# Editing a minibinder against a HicB family antitoxin

A phenylalanine on a β-strand is the landmark of this site on a Mesorhizobium HicB family antitoxin, part of a type II toxin-antitoxin system. Around it lie other hydrophobic side chains, several acids and, farther off, an arginine-rich stretch. The binder has 70 residues, forming two helices joined by an acidic loop.

Target sequence: MAGYRINVEPDDNGTLLITCPQLPIVVTFAEDEQGVRQHAVDAIETALASMIDDGEDVPRPDGQPGLVIDLPALTWLKLNLYWSLRDADITRAELARRLDWKRESVDRLFRLDHRSRLEQLEAAFSALGRTVEVDIRVAA

Starting binder: NLKELKRALEFLEKQLNYLQKRIKEAEDDDDDDDDDDDDDEEYKEGLRHRYKQAKKAYKKFEKRFEKAKQ

The two are predicted to dock like this:
């Protein structure tokens, strides 16, 4: 599961209020059901980016049943890199040293808006003793 | 409900403040990087898009909050 549960509730105007139980800062809306996924992803990514910037723990999806919005694959990879770095108790400076990269190049891996190359993400995971495995599933 | 609307506005304000800060930092920090030539524009545009969406949400809930206050 590569995403967080959301709550979607009709409001007074016929638009849809979107919240996320595990990420309380996530509040947004959609005009109709077609817009729910994208607006939820935008708000969730903003919340995650803020938490990562502040060095906060990011809750892993709790596996509770509900409407789960899968994150874009790049976002999911960067989030897993963040968890992997924290699990290893390794600083970004140490990771930069292992990779022989500028510190800023490592920092960009943790900016969810930055379109990091897959090659760089794989190298970073490898430096933490991890391997990326891809699993493709039928949608819905 | 006024309490829920007020809480939503507070959260949206936090989102807007964060995004505004990040946009400002991106515009001021125009340093060269090995892997970011064209990526700087996409990065900034992504931040602006999210700011726009959060601003729309804020204005929508602000309007409802004022209406609910009467």
């Amino acid at each position: 599961m590569a995403g967080y549960r959301i709550n979607v509730e009709p409001d007074d105007n016929g638009t849809l209020l979107i919240t996320c139980p595990q990420l309380p800062i996530v509040v947004t809306f959609a005009e109709d059901e077609q817009g729910v996924r994208q607006h939820a992803v935008d708000a969730i990514e903003t919340a995650l980016a803020s938490m990562i910037d502040d060095g906060e723990d990011v809750p892993r999806p709790d596996g509770q049943p509900g409407l789960v919005i899968d994150l874009p694959a790049l976002t999911w990879l960067k989030l897993n890199l963040y968890w992997s770095l924290r699990d290893a108790d390794i600083t970004r400076a140490e990771l930069a040293r292992r990779l022989d990269w500028k510190r800023e190049s490592v920092d960009r891996l943790f900016r969810l808006d930055h379109r990091s190359r897959l090659e760089q993400l794989e190298a970073a995971f490898s430096a933490l003793g991890r391997t990326v495995e891809v699993d493709i599933r039928v949608a819905a | 409900n006024l309490k829920e609307l007020k809480r939503a506005l507070e959260f949206l304000e936090k989102q807007l403040n964060y995004l505004q800060k990040r946009i400002k930092e991106a515009e001021d920090d125009d340093d060269d990087d090995d892997d970011d030539d064209d990526d700087d524009e996409e990065y900034k545009e992504g931040l602006r898009h999210r700011y726009k969406q959060a601003k729309k949400a804020y204005k929508k809930f602000e309007k409802r909050f004022e209406k609910a206050k009467q």

All structures and outcomes here are computed, and none has been checked by experiment. Each variant is built on the baseline, the best design so far, and compared with it.

## R50N

Arg50, on the binder's second helix, packs against target Glu45 and forms salt bridges with it and Asp113. R50N scores below the baseline, and the complex cannot be modelled reliably. Asparagine is short and neutral, so it probably cannot reach or offset these acids.

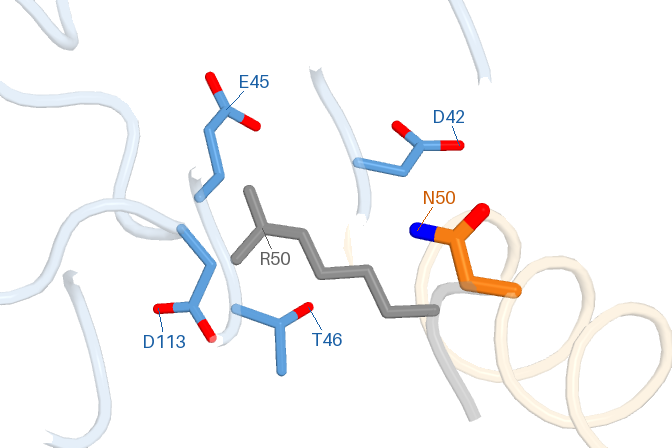
R50N near target Asp42, Glu45, Thr46 and Asp113, with the old side chain gray, the new one orange and target residues blue. Dashes in these pictures mark polar contacts in a single prediction; the description keeps to bonds found in a majority of the models.

## E42R

Binder Glu42, early in the second helix, forms a salt bridge with target Arg115. Reversing its charge with E42R is predicted to be harmless, though it brings no gain. The new arginine sits near Arg115, like charge beside like, which suggests that the bridge contributes little.

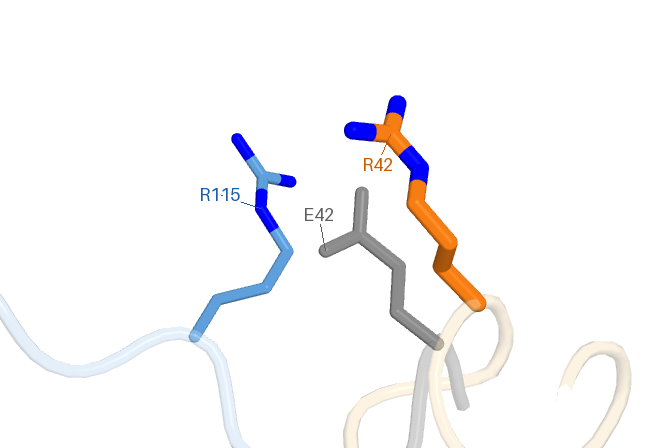
E42R beside target Arg115.

## E42Y

E42Y replaces the same partner of target Arg115 with an aromatic ring. Predicted affinity holds steady. The tyrosine packs against Arg115 while binder Asp39 takes over the salt bridge, so the acidic loop may be compensating.

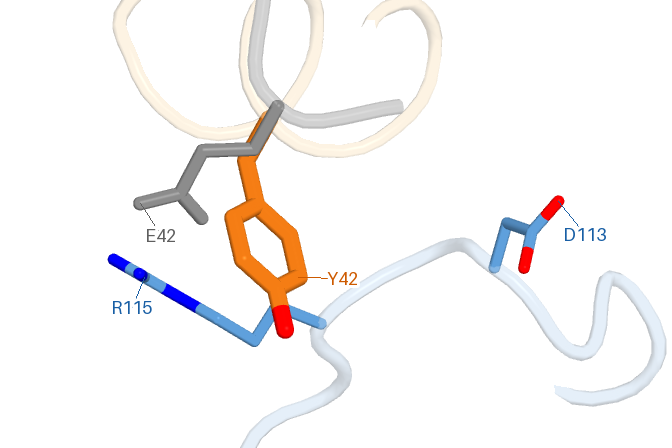
E42Y with target Asp113 and Arg115.

## K60N

Lys60, on the binder's second helix, lies against target Thr15 and Phe29, the landmark ring. K60N is predicted to diminish binding, and no dependable pose emerges. Lysine's long hydrocarbon stem can cover a ring in a way that asparagine probably cannot.

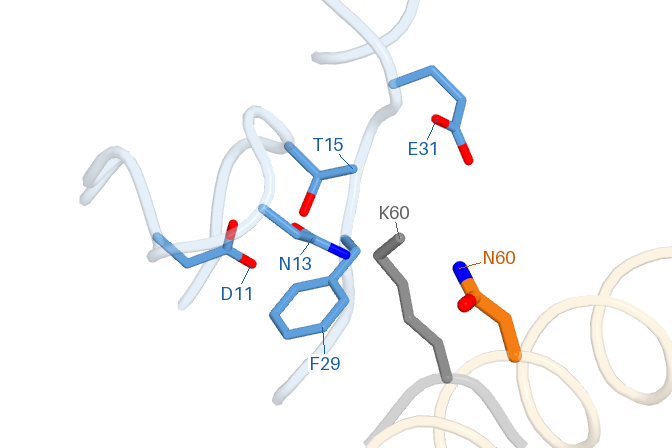
K60N among target Asp11, Asn13, Thr15, Phe29 and Glu31.

## Y43F

Binder Tyr43 rests on the target loop bearing Arg111, Asp113 and His114. Y43F removes only its hydroxyl. Predicted affinity increases, and the variant becomes the baseline.

The ring keeps Asp113 and His114 but leaves Arg111. Elsewhere, target Asp53 trades a hydrogen bond with binder Tyr18 for a salt bridge with binder Lys21. The hydroxyl may have cost more to shield from water than it repaid.

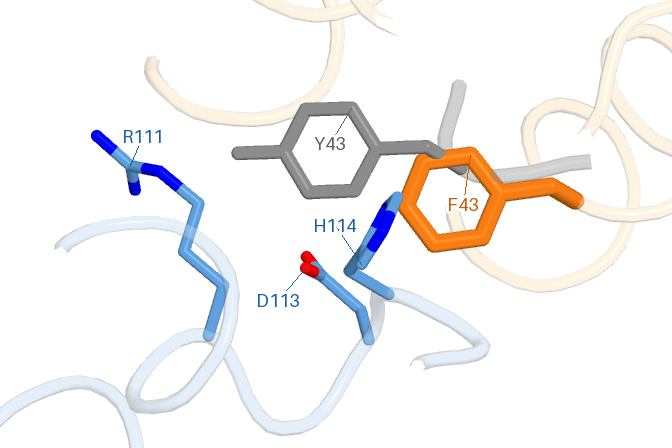
Y43F against target Arg111, Asp113 and His114.

## L12E and R22E

On the binder's first helix, Leu12 packs against target Val27, while Arg22 now lies against target Arg111 and forms a salt bridge with Asp113. With L12E and R22E, the variant scores far below the baseline and has no trustworthy pose. One edit puts charge at a hydrophobic contact and the other puts an acid near target acids; either or both could be responsible.

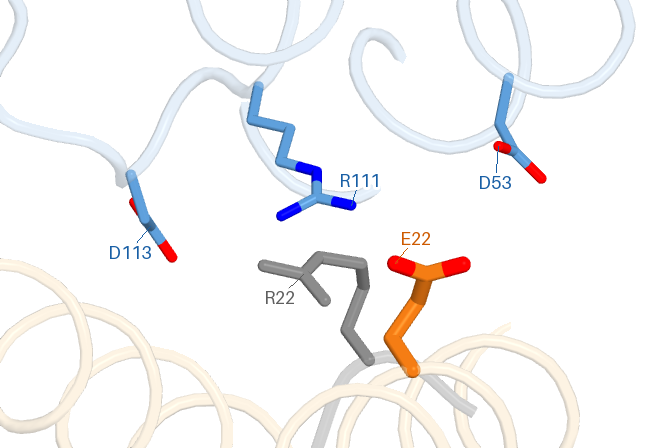
R22E near target Asp53, Arg111 and Asp113.

## F11L, F61L and R64L

Binder Phe11 covers target Pro24, Ile25 and Val27, binder Phe61 covers Leu17 and Val27, and binder Arg64 pairs with Asp11. Together, F11L, F61L and R64L are expected to hurt.

Leu11 retains only target Ile25, Leu61 shifts to Phe29, and Leu64 just grazes Asn13. Binder Gln15 also loses its hydrogen bond to the Val27 backbone. Thinner cover over the strands and the missing partner for Asp11 are plausible causes, but the edits cannot be judged separately.

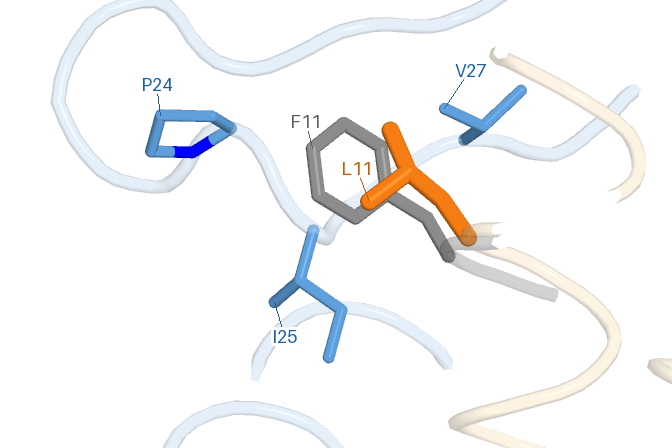
F11L beside target Pro24, Ile25 and Val27.

## A26N

Ala26, on the binder's first helix, has no lasting contact with the target. A26N scores level with the baseline and is not kept. The asparagine only brushes target Asp113, apparently too lightly to matter.

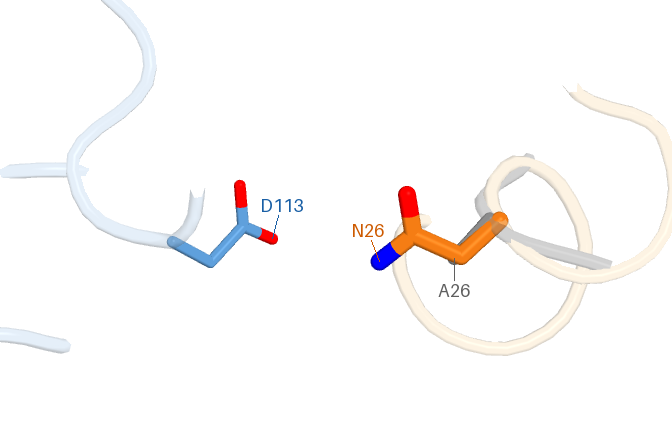
A26N near target Asp113.

## A8Y and Y18F

In the binder's first helix, Ala8 scarcely reaches target Val27, and Tyr18 packs on the target helix at Ala49, Ser50 and Asp53. Combining A8Y with Y18F is predicted to boost binding, so both enter the baseline.

Tyr8 spans target Leu17 and Val27, while Phe18 keeps the tyrosine's packing partners. Binder Arg22 gains a salt bridge with target Asp53, although binder Phe61 leaves Val27. Fuller cover of the hydrophobic strands is a reasonable explanation, but neither edit is tested alone.

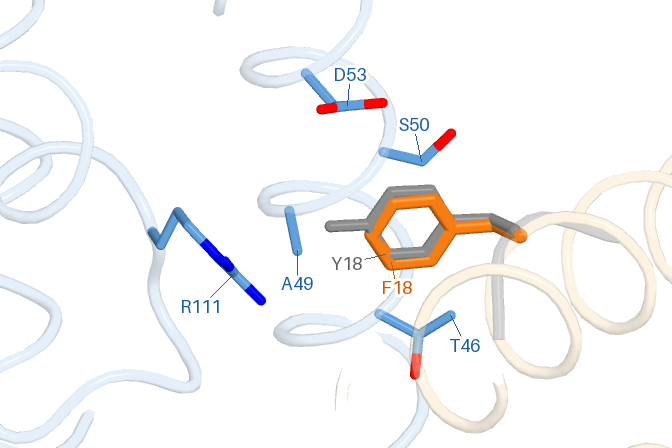
Y18F with target Thr46, Ala49, Ser50, Asp53 and Arg111.

## F11G

F11G removes the binder ring that covers target Pro24, Ile25 and Val27. Predicted affinity is about the same, and the baseline stays. Glycine hardly meets Ile25, but binder Phe61 returns to Val27. With Tyr8 also covering that valine, the binder's Phe11 may be redundant.

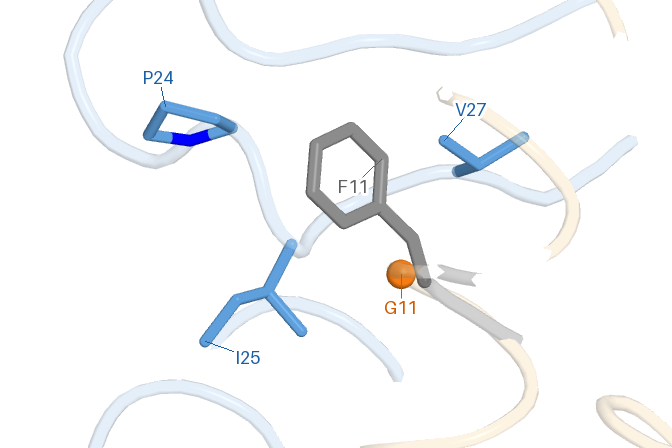
F11G by target Pro24, Ile25 and Val27.

## F11G, L47Y and R64Q

Here F11G again removes the ring over target Pro24, Ile25 and Val27, now with L47Y and R64Q. Binder Leu47 packs against target Asp113, and binder Arg64 forms salt bridges with Asp11 and Asp12. The variant scores above the baseline, and all three edits carry forward.

Gly11 makes little contact, Tyr47 stays on target Asp113, and Gln64 hydrogen-bonds to Asp11 and Asp12. Binder Tyr8 extends to target Thr19, and binder Gln53 gains hydrogen bonds to Thr28 and the Phe29 backbone. A closer fit along the strands may explain the gain. Since F11G alone is neutral, one or both other edits seem to be needed.

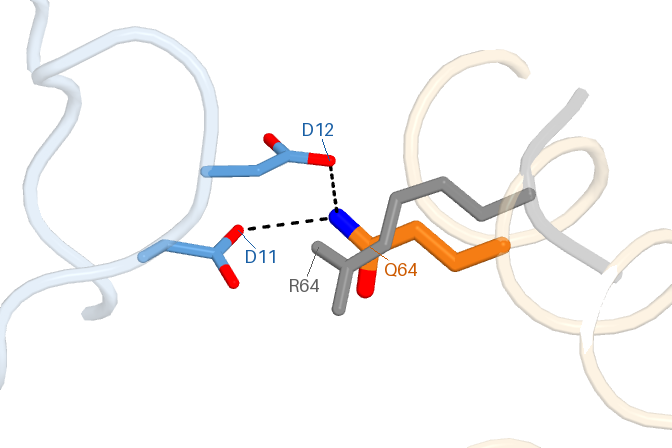
R64Q facing target Asp11 and Asp12.

## F61Y

F61Y adds a hydroxyl to the binder ring that packs on target Leu17 and Val27. It is expected neither to help nor to hurt, and is not adopted. Tyr61 keeps Leu17 and hydrogen-bonds to target Asp11 but leaves Val27, perhaps an even trade.

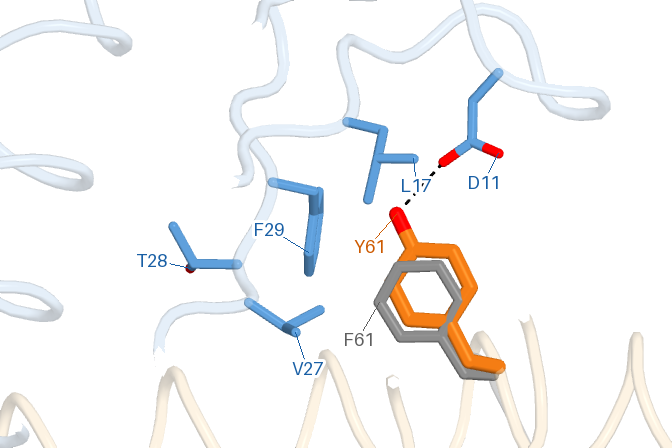
F61Y among target Asp11, Leu17, Val27, Thr28 and Phe29.

## E62K

Glu62, on the binder's second helix, makes no stable contact with the target. E62K is predicted to be harmless but no improvement. The lysine finds no partner either, which probably explains the indifference to charge.

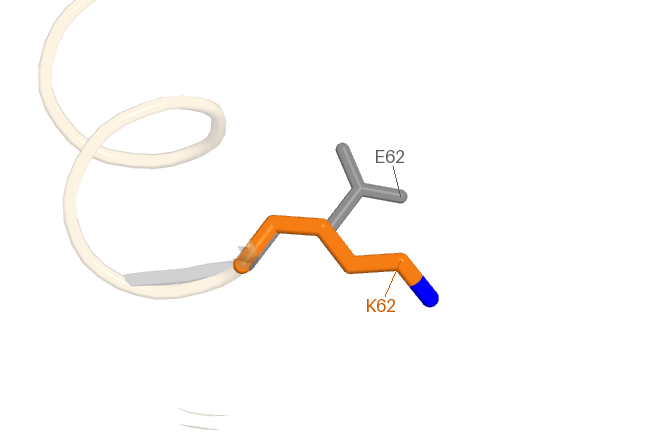
E62K, with no target residue close enough to draw.

## L2I, A26N and F61Y

Binder Leu2 and Ala26 lack steady target contacts, while Phe61 rests on target Leu17 and Val27. L2I, A26N and F61Y together score on a par with the baseline, which stands. Ile2 remains unengaged, Asn26 hydrogen-bonds to target Arg111 and Asp113, and Tyr61 again bonds to Asp11. Such bonds may do little more than replace those made with water.

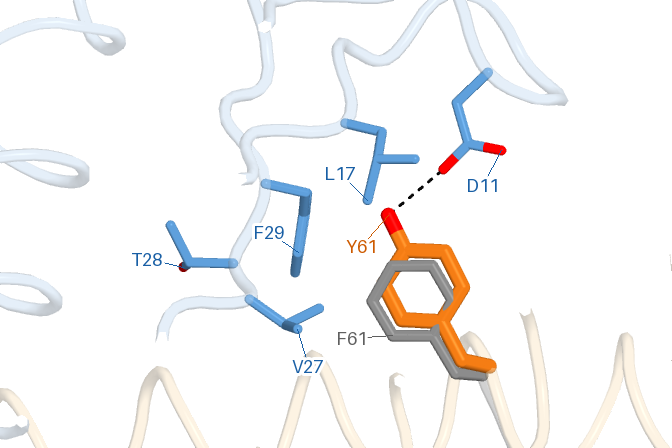
F61Y in this combination, with target Asp11, Leu17, Val27, Thr28 and Phe29.

## E42D and K56I

Binder Glu42 pairs with target Arg115, and binder Lys56 packs on target Phe29. With E42D and K56I, predicted affinity barely moves, and neither is retained. Aspartate preserves the salt bridge and isoleucine the packing. Binder Gln53 loses its hydrogen bonds to target Thr28, Phe29 and His39, so these appear dispensable here.

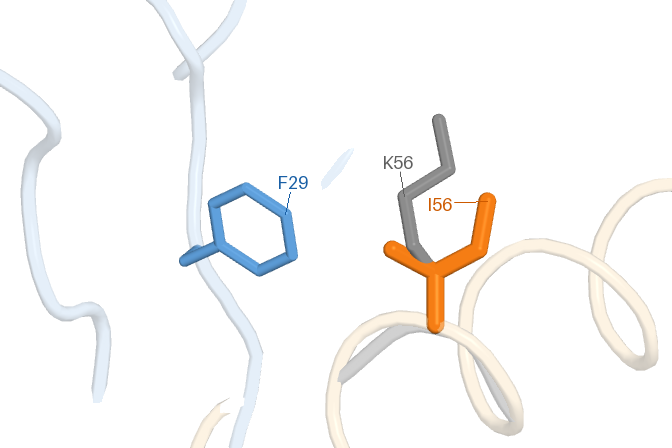
K56I against target Phe29.

## D36F, F61Y and F65L

Neither Asp36 in the binder's loop nor Phe65 in its second helix holds a target contact, whereas Phe61 covers target Leu17 and Val27. The combination of D36F, F61Y and F65L scores about even with the baseline and is set aside. Phe36 and Leu65 remain unengaged, and Tyr61 repeats its trade of Val27 for Asp11, so the interface seems little changed.

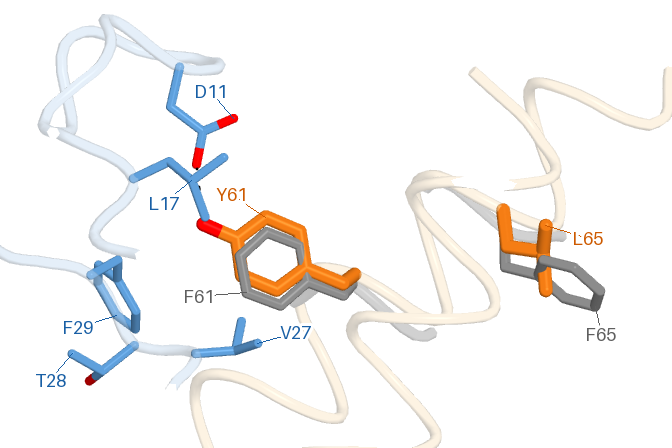
F61Y and F65L, with target Asp11, Leu17, Val27, Thr28 and Phe29.

## E42I and K56F

E42I replaces the binder's partner for target Arg115, and K56F replaces a lysine lying on target Phe29. Predicted affinity decreases.

Neither new side chain holds a contact. Binder Gln64 loses its hydrogen bond to target Asp11, and binder Gln53 its bonds to Thr28 and Phe29. Because position 42 tolerates other edits, lost packing at 56 is the likelier cause, though this remains an inference.

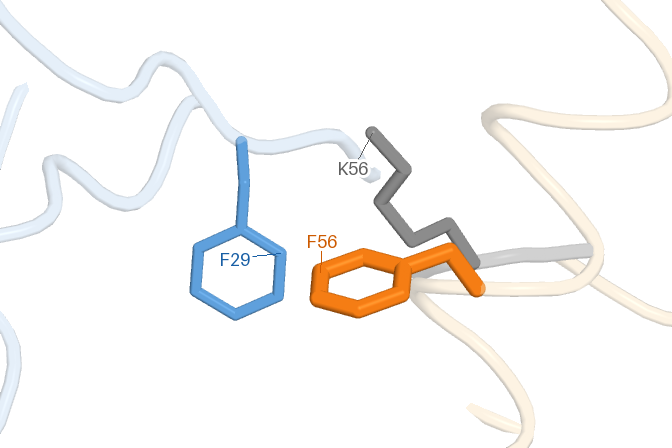
K56F near target Phe29.

## The resulting design

The best design carries A8Y, F11G, Y18F, Y43F, L47Y and R64Q. It scores far above the starting binder, and its interface is predicted with confidence.

Final binder: NLKELKRYLEGLEKQLNFLQKRIKEAEDDDDDDDDDDDDDEEFKEGYRHRYKQAKKAYKKFEKQFEKAKQ

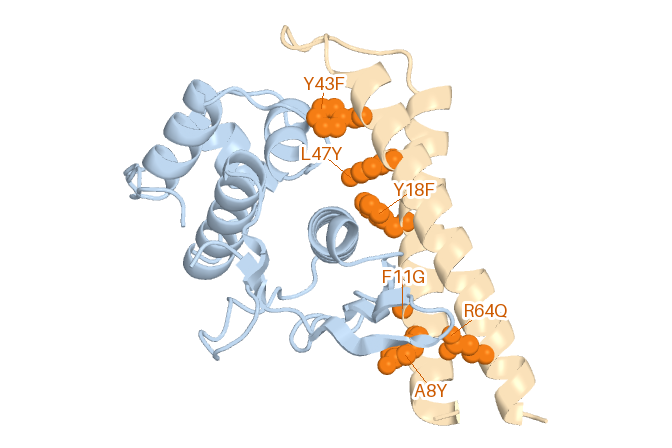
The whole complex, with the target pale blue, the binder pale orange and side chains that differ from the start as orange spheres.

## What this target wants from a binder

The predictions favor hydrophobic cover over target Leu17 and Val27, supplied by binder Tyr8, Leu12 and a ring at 61. With Tyr8 present, position 11 needs no side chain. Binder Gln15 hydrogen-bonds to the neighboring target backbone throughout the best design, though it is never edited. Target Phe29 appears to want the long stem of binder Lys60, with lysine or isoleucine at 56.

Phenylalanine is favored over tyrosine at binder position 43, against the target's Asp113 loop. Phe18 on the target helix, Tyr47 on that loop and Gln64 at target Asp11 and Asp12 also suit the site, although their support comes only from combined edits. The acidic target helix favors a long, positive side chain at binder position 50, where arginine pairs with target Asp42 and Glu45 in the best design.

The predictions argue against asparagine at binder positions 50 or 60, acids at both 12 and 22, leucines at 11, 61 and 64 together, and E42I paired with K56F. Charge at 42 or 62 matters little, and extra hydrogen bonds from 26 or 61 bring no predicted gain.